Mutating an antibody Fv against an archaeal lipoate–protein ligase

The target was an archaeal lipoate–protein ligase, possibly a single domain of it: MKKEVTTKKAGGKLLRVKVDYTGDTINNVVLGGDFFMHPEEKIEELENSLKNTKVADVKKRVYEVVDGVVLYGVDADTIVESVLEAAK

The starting Fv, with VH and VL each numbered sequentially: VH: DVQLVESGGGLVQPGGSRKLSCAASGFDFTYHLRHWVRQAPEMGLEWVAYIGVAGNKKYYGDTVKGRFTISRDNPKNTLFLQMTSLRSEDTAMYYCARMDLQVVGIVSGEGYWGQGTSVTVSS VL: NIMLTQSPSSLAVSAGERVTMSCKSTQSLDLPAIGLNFLAWYQQKPGQSPKLLIYWGSFRASGVPDRFTGSGSGTDFTLTINSVQPEDLAVYYCHQFEGGYTFGGGTKLEIK

Here is the predicted structure of the unmutated complex.
């Protein structure tokens, strides 16, 4: 199944999350929008870390990747919530 | 509403050991509470230790390296500071802190500090 | 580690006056990609735990009055209180979070 969620918190930037999933397993995630991460390559690292991932493990994997990462316009909880919402 | 409660302080002789605890509620502790900071009497703030989400990244201030160990028990929402080889200059109020400063432009990342637990190292 | 030096160490002013205090770092705290700085300011009132006041150089934390302004770049940073109030009696600490999580020595503000 494929689903897209678009989210913007007050004061934040647009976050678009596209998820391809089967049951409780996320096959692939694509992150888009106009938020920023530093180092910038962490966006791709985050997408890769969520490949073939159980929904229950999403929060742990997101927080592990973004540990020490600068997040402009989005926070880790918003990313987690958007991925989980898209995987419903 | 966030609540951080430090405990385990008290009077300790030089060379002694003490384990501090910080119990957290009102937020998901696992991903937000990462720091110990201390303040000696009538002195400024000194960062003591950091622990990462999974508990495998640990960093220490130069004055405590090799003597203090930070740890966490995520199921119990508790952060710890194990102190050994205590010295008189370790006498301080010890705070646990949520310092979510890596996020820009969103109303999260406010610092939350407990009331502190006092450690006095004296003979 | 990145060291922070605050000045002055203390000052006393009358309510309604404008106050500035300085924080200098041993290396740049800039993040050029977004034009912001790895610098925060904390306020500690007597008998209280520290509270976040300013982060990323210039953003006010939730509930912080408009009279508090953070500015500066590179190695030189300033906290300004425009029209000081009696409740602003505190020690103000700068803090860097680029590497090592260090604090400045503090600036004590007294109100006459």
């Amino acid at each position: 199944m494929k689903k897209e969620v678009t989210t913007k918190k007050a004061g934040g930037k647009l976050l678009r999350v596209k998820v391809d999933y089967t049951g409780d397993t996320i096959n692939n995630v694509v992150l888009g929008g106009d938020f920023f991460m530093h180092p910038e390559e962490k966006i791709e690292e985050l997408e890769n870390s969520l490949k073939n991932t159980k929904v229950a493990d999403v929060k742990k994997r997101v927080y592990e990747v973004v540990d020490g990462v600068v997040l402009y316009g989005v926070d880790a909880d918003t990313i987690v919530e958007s991925v989980l919402e898209a995987a419903k | 509403d966030v609540q951080l409660v430090e405990s385990g302080g008290g009077l300790v002789q030089p060379g002694g050991s003490r384990k501090l605890s910080c119990a957290a509620s009102g937020f998901d502790f696992t991903y937000h509470l990462r720091h110990w900071v201390r303040q000696a009497p009538e002195m400024g703030l000194e960062w003591v230790a950091y622990i990462g989400v999974a508990g495998n990244k640990k960093y220490y201030g130069d004055t405590v390296k090799g003597r203090f160990t930070i740890s966490r028990d995520n199921p119990k929402n508790t952060l710890f500071l194990q102190m050994t080889s205590l010295r008189s200059e370790d006498t301080a109020m010890y705070y646990c802190a949520r310092m979510d400063l890596q996020v820009v432009g969103i109303v999260s990342g406010e610092g939350y500090w407990g009331q502190g637990t006092s450690v006095t190292v004296s003979s | 580690n990145i060291m922070l030096t605050q000045s002055p160490s203390s000052l006393a002013v009358s309510a309604g006056e404008r106050v500035t205090m300085s924080c200098k770092s041993t290396q740049s705290l800039d993040l050029p990609a977004i034009g912001l700085n790895f610098l925060a300011w904390y306020q500690q009132k007597p008998g209280q735990s520290p509270k976040l006041l300013i982060y990323w150089g210039s953003f006010r934390a939730s509930g912080v009055p408009d009279r508090f302004t953070g500015s500066g770049s590179g190695t030189d940073f300033t906290l300004t209180i425009n029209s000081v109030q009696p409740e602003d009696l505190a020690v103000y600490y700068c803090h860097q979070f680029e590497g090592g999580y260090t604090f400045g020595g503090g600036t004590k503000l007294e109100i006459k």

All structures and binding outcomes here are computed predictions, and none comes from an assay.

Step 1. Introducing VH I106K with VL L36F was predicted to leave binding essentially intact. I106, in CDR-H3, had rested against target loop residues G12, G73 and V74. The lysine found no stable partner, and VH V104 lost its backbone hydrogen bond to target G73. In CDR-L1, the phenylalanine packed against target Y72, which the leucine had only grazed. The mutations may have offset each other or both mattered little. The starting design remained the parent.

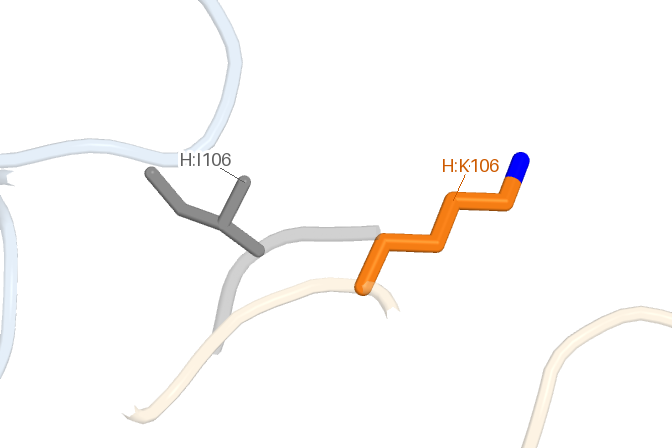
VH I106K, with the old binder laid onto the new pose and no target residue near enough to draw; close-ups show old side chains in gray, new ones in orange and target residues in blue. In every panel, a dashed line is a polar contact in that particular model; the discussion ignores those that don't recur across predictions.

Step 2. VH R34M with VH E110F had a clear predicted consequence for complex formation: a large loss. R34, in CDR-H1, had formed a salt bridge with target D67, while E110, in CDR-H3, had made no lasting contact. Losing the ion pair was a plausible cause, but the variant could not be placed reliably on the target, and the mutations were not separated. Both were dropped.

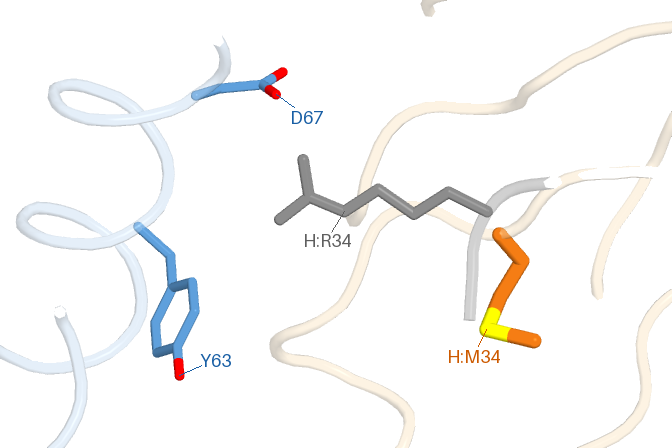
VH R34M, laid onto the earlier design's pose, with target Y63 and D67.

Step 3. VH I106T left the Fv about as potent a binder as the parent in the prediction. The smaller, more polar threonine gave up the packing on target G12, G73 and V74, and the bond from VH V104 to target G73 disappeared again. Those contacts apparently contributed little. The parent was unchanged.

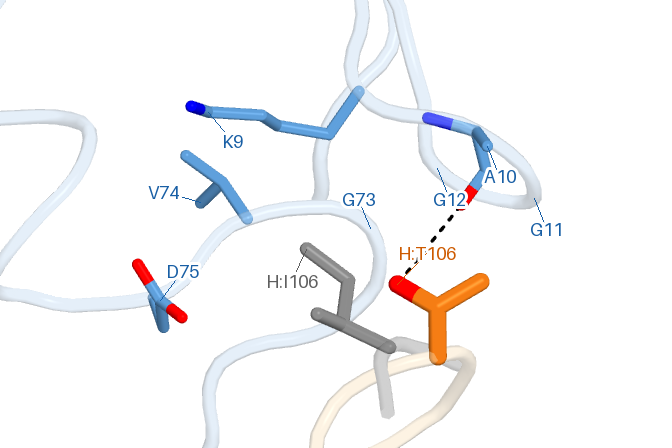
VH I106T with target K9 to G12 and G73 to D75.

Step 4. With VH I106N, the modelled complex was about as stable as before. Asparagine exchanged the isoleucine's packing for a hydrogen bond to target D75. VH Y31 lost contact with target K60, VH V103 with target L71, and VH V104 again lost its bond to target G73. Position 106 seemed tolerant of polar side chains, but nothing was gained and isoleucine stayed.

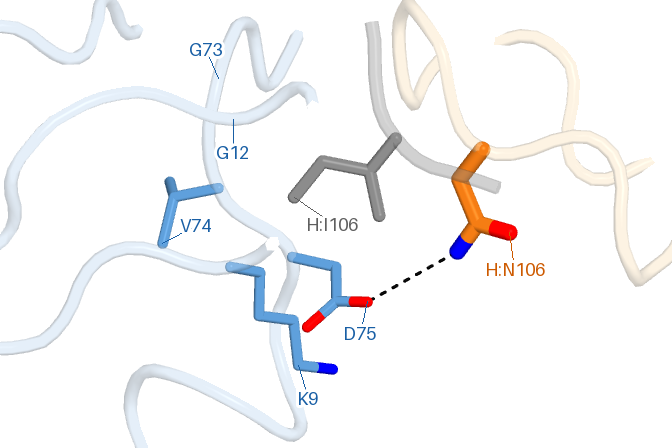
VH I106N with target K9, G12, G73, V74 and D75.

Step 5. Introducing VH G111A raised predicted binding. Neither residue at this CDR-H3 position held a contact with the target, and VH Y31 and H32 actually lost their packing on target K60 and Y63, respectively, so the contacts did not explain the gain. Alanine allows fewer backbone conformations than glycine and may have steadied the loop. This variant became the parent.

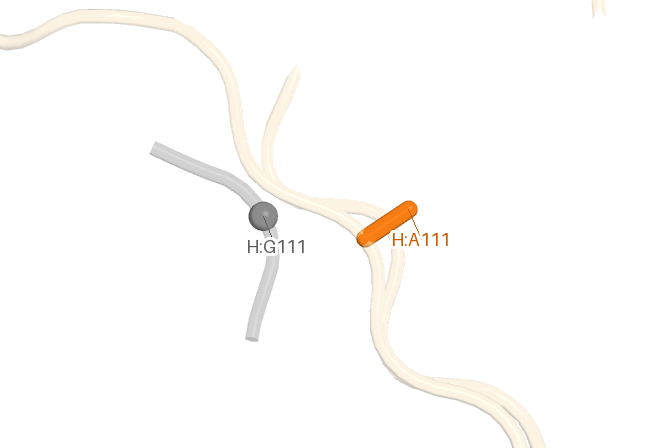
VH G111A, with no target residue close enough to draw.

Step 6. For VL L31Q, the computed consequence was a loss of binding. This CDR-L1 leucine had lain across H38 and V70 on the target's strands. Glutamine kept the packing on H38 and added a hydrogen bond to it, but let go of V70. Although VH Y31 and H32 recovered the contacts lost in step 5, a polar amide seemed a poor substitute for leucine's apolar branch. The mutation was discarded.

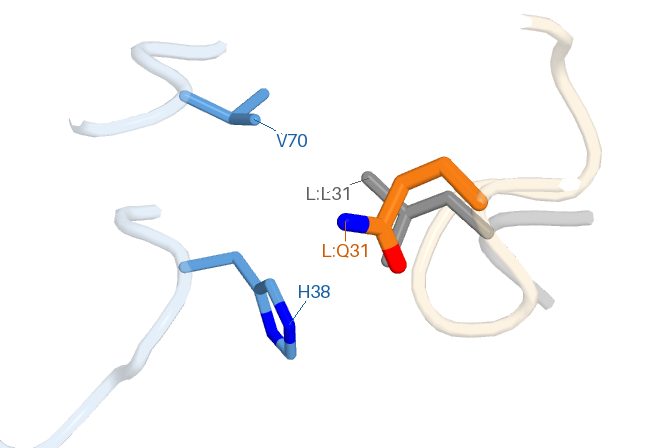
VL L31Q with target H38 and V70.

Step 7. VH V103R rendered the Fv less potent at binding than the parent, as modelled. The CDR-H3 valine had packed against target L71 and D75. Arginine kept L71 and hydrogen-bonded to the backbone of target V69, while VH Q102 gained a bond to the backbone of target G68. It formed no salt bridge with D75, however, and the new bonds may not have repaid the cost of accommodating a long, charged side chain. Valine stayed.

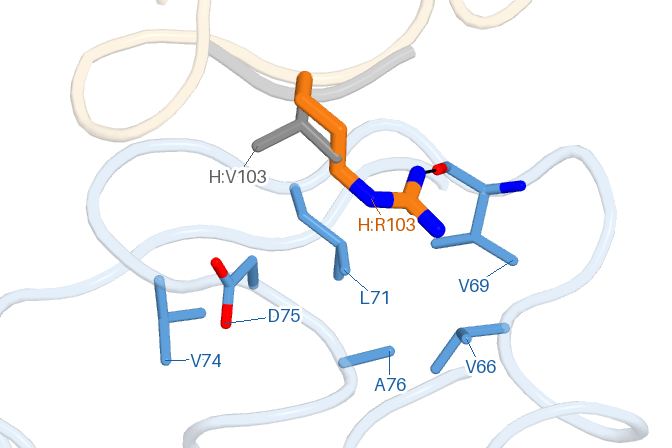
VH V103R with target V66, V69, L71, V74, D75 and A76.

Step 8. Once the binder acquired VL L31Y, the predicted complex was far less stable. Tyrosine packed on both target H38 and V70, as leucine had, and also hydrogen-bonded to H38, so the contacts alone did not account for the drop. A large, flat ring perhaps fitted poorly where a branched aliphatic group had sat. The parent kept its leucine.

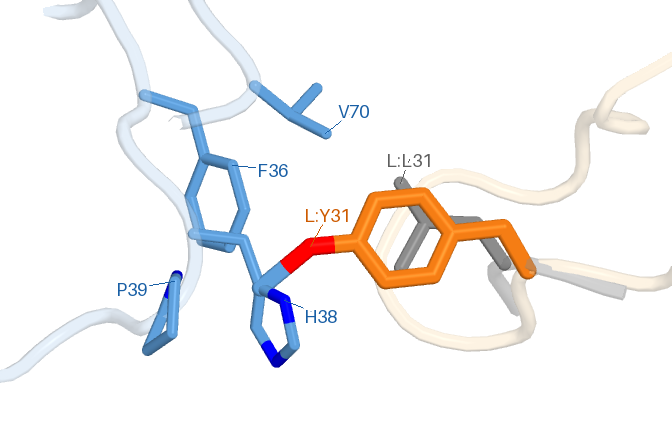
VL L31Y with target F36, H38, P39 and V70.

Step 9. Introducing VH L33R with VH V104P was predicted to strengthen binding. In CDR-H1, L33 had made no steady contact, whereas R33 formed a salt bridge with target D67, which VH R34 relinquished. In CDR-H3, V104 had packed on target Y72 and made backbone hydrogen bonds to L71 and G73. Proline, which has no amide hydrogen to donate, kept none of these contacts. VH V103 now packed on target Y72 and VH V53 on target D67, while VH D28 lost its salt bridge to target K59 and VH Q102 its backbone bond to target L71. A better-placed arginine, a stiffer loop or both could have been responsible. Both mutations joined G111A in the new parent.

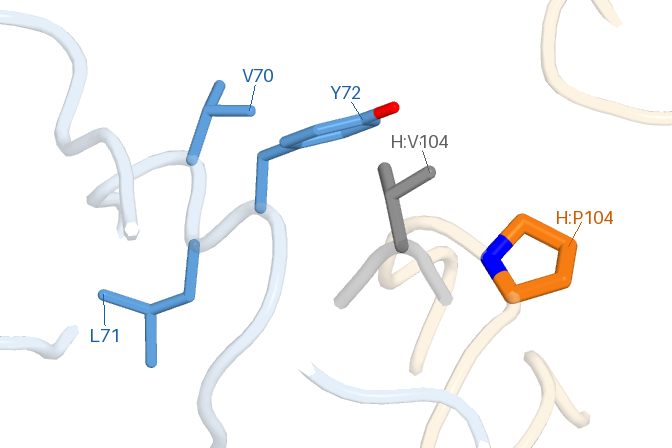
VH V104P with target V70, L71 and Y72.

Step 10. VL L31E brought a large loss in predicted complex formation. Like glutamine, glutamate packed on target H38 and lost V70, but it gained no hydrogen bond. A carboxylate is costly to strip of water and probably suited this partly apolar surface badly. It was not kept.

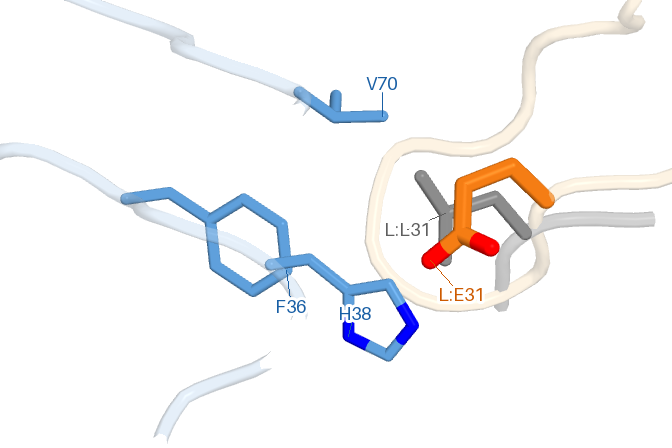
VL L31E with target F36, H38 and V70.

Step 11. VH G105K with VL I34T made the Fv a much weaker predicted binder than the parent. In CDR-H3, G105 had only brushed target A10 and G11, and lysine did little more, also grazing Y72. In CDR-L1, threonine still touched target F36 and Y72, though with less apolar surface than isoleucine. VL A33 lost target F36, VL L36 gained target Y72, and VH I106 lost target K9 while gaining G73. Weaker packing on the aromatic rings or loss of the glycine's flexibility could have contributed. Neither mutation was retained.

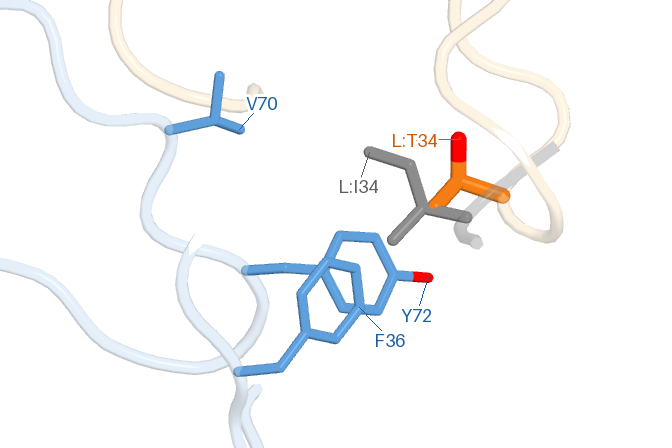
VL I34T with target F36, V70 and Y72.

Step 12. With VH G105L alone, the computed complex was less stable. Leucine packed on target Y72 and G73, where glycine had offered almost nothing. VH V103 moved from target Y72 back to L71 and D75, VH Q102 regained its backbone bond to target L71, and VH I106 lost target G12. The rearrangement suggested that a bulky side chain here disturbed the seating of CDR-H3, which might also have applied to the lysine. Glycine remained.

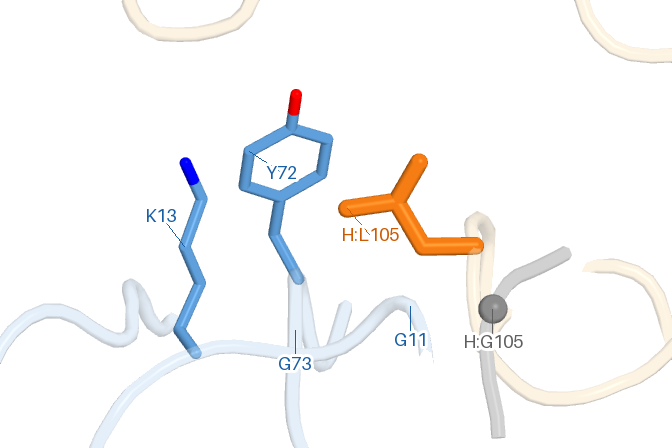
VH G105L with target G11, K13, Y72 and G73.

Step 13. Introducing VH V53Y lowered predicted binding. At this CDR-H2 position, tyrosine preserved the valine's packing on target Y63 and D67 and its backbone hydrogen bond to D67. VH K57 even gained a bond to the backbone of that aspartate. The contacts offered no explanation, though the ring may have been too bulky beside the target helix. The parent stood.

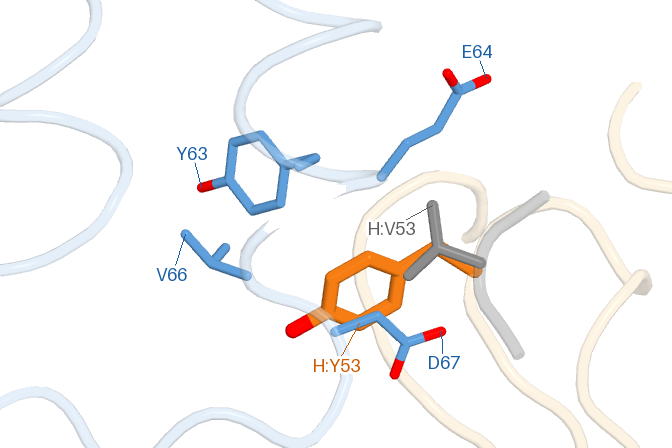
VH V53Y with target Y63, E64, V66 and D67.

Step 14. The modelled consequence of VL L31A was a large loss of binding. Alanine held on to neither target H38 nor V70. Since it removed most of the side chain without adding polarity or bulk, this was the most direct indication that the leucine's packing itself mattered. Leucine was retained.

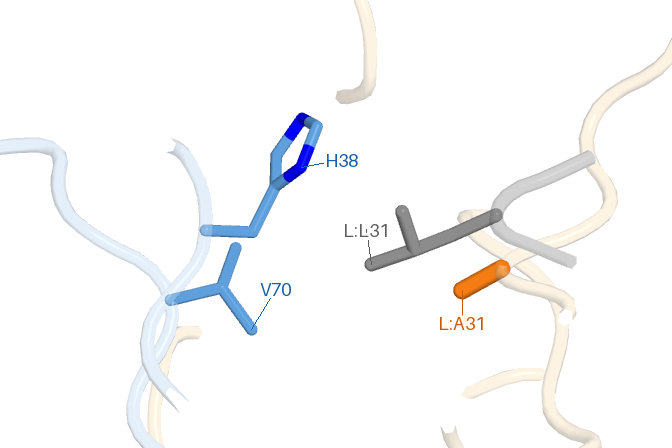
VL L31A with target H38 and V70.

Step 15. VH R33K left the Fv less potent at binding than the parent in the calculation. Lysine kept the positive charge but scarcely reached target D67, and a new hydrogen bond from VH K57 to the D67 backbone did not make up for the salt bridge. Arginine's greater reach and broad guanidinium group probably made the difference, and it stayed.

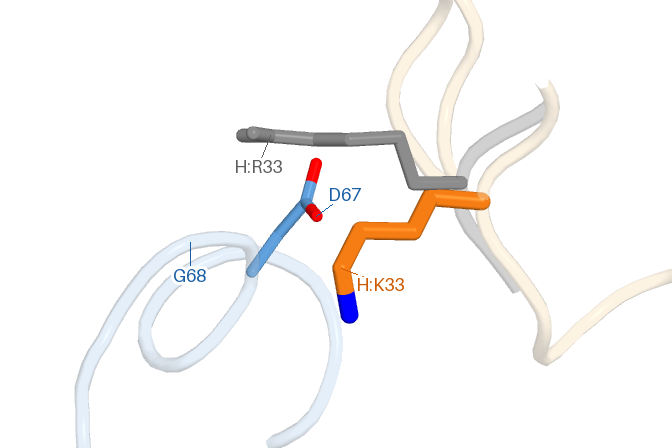
VH R33K with target D67 and G68.

Step 16. When the binder acquired VH R33L, a reversion, together with VL W56L, the predicted complex became far less stable. Neither leucine held a target contact, so the R33 salt bridge to target D67 and the CDR-L2 tryptophan's packing on target V70 both vanished. Earlier pairings returned: VH R34 with target D67, VH D28 with target K59 and VH Q102 with the target L71 backbone. Meanwhile VH V53 lost target D67 and VH A54 lost target E64. The damage could not be divided between the mutations, and both were dropped.

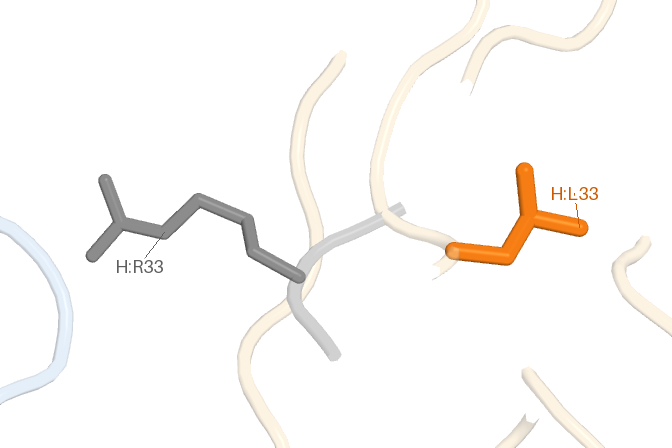
VH R33L, with the old binder laid onto the new pose and no target residue close enough to draw.

Step 17. Introducing VL L31N sharply lowered predicted binding. Asparagine resembles leucine in size and branching, yet it lost target H38 and only skimmed V70. Taken with the other substitutions here, this suggested that the site needed both leucine's shape and its apolar character. The parent was kept.

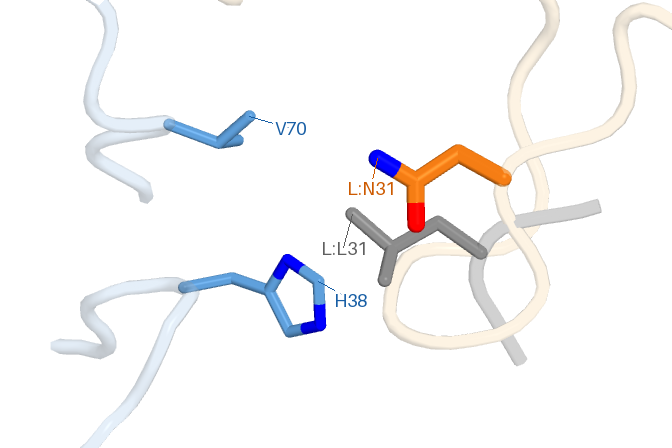
VL L31N with target H38 and V70.

The best design was the one from step 9, carrying VH L33R, V104P and G111A. It had a confidently modelled interface and was predicted to bind far better than the start. Its sequence: VH: DVQLVESGGGLVQPGGSRKLSCAASGFDFTYHRRHWVRQAPEMGLEWVAYIGVAGNKKYYGDTVKGRFTISRDNPKNTLFLQMTSLRSEDTAMYYCARMDLQVPGIVSGEAYWGQGTSVTVSS VL: NIMLTQSPSSLAVSAGERVTMSCKSTQSLDLPAIGLNFLAWYQQKPGQSPKLLIYWGSFRASGVPDRFTGSGSGTDFTLTINSVQPEDLAVYYCHQFEGGYTFGGGTKLEIK

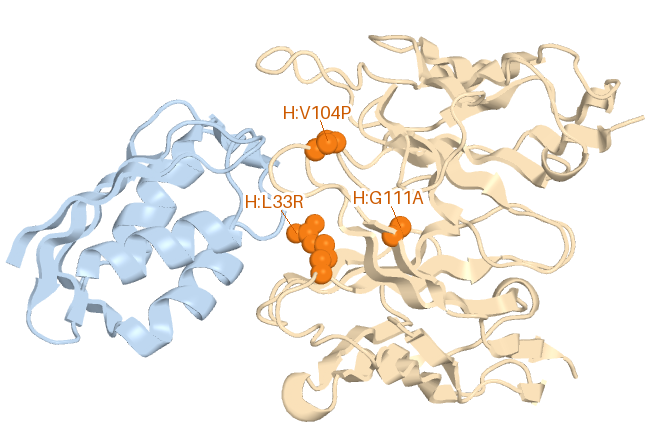
The final complex, with the target in pale blue, the binder in pale orange and side chains that differ from the start as orange spheres.

On the target's strands, the predictions favored apolar cover for F36, H38, V70 and Y72. VL L31 was the clearest requirement, since polar, charged, aromatic and smaller replacements all fared worse. Around it, VL A33 and I34 covered target F36, VL I34 and VH V103 met target Y72, and VL F38 and W56 lay on target V70. Of these neighbours, only V103 was changed alone, and arginine suited it less well.

At target D67, the predictions favored arginine over lysine at VH 33, with a compact valine at VH 53. VH Y31, V53 and A54 lined the adjacent target helix at K59, Y63 and E64. VH K57 ended up near the like-charged target K42, a possible liability that went untested.

In CDR-H3, the predictions favored glycine at 105 and alanine at 111, with proline at 104 supported only alongside R33. Position 106 was tolerant in the starting design. The changes to avoid were extra bulk at VH 53, 103 or 105 and any trade of the VL L31 packing for a hydrogen bond.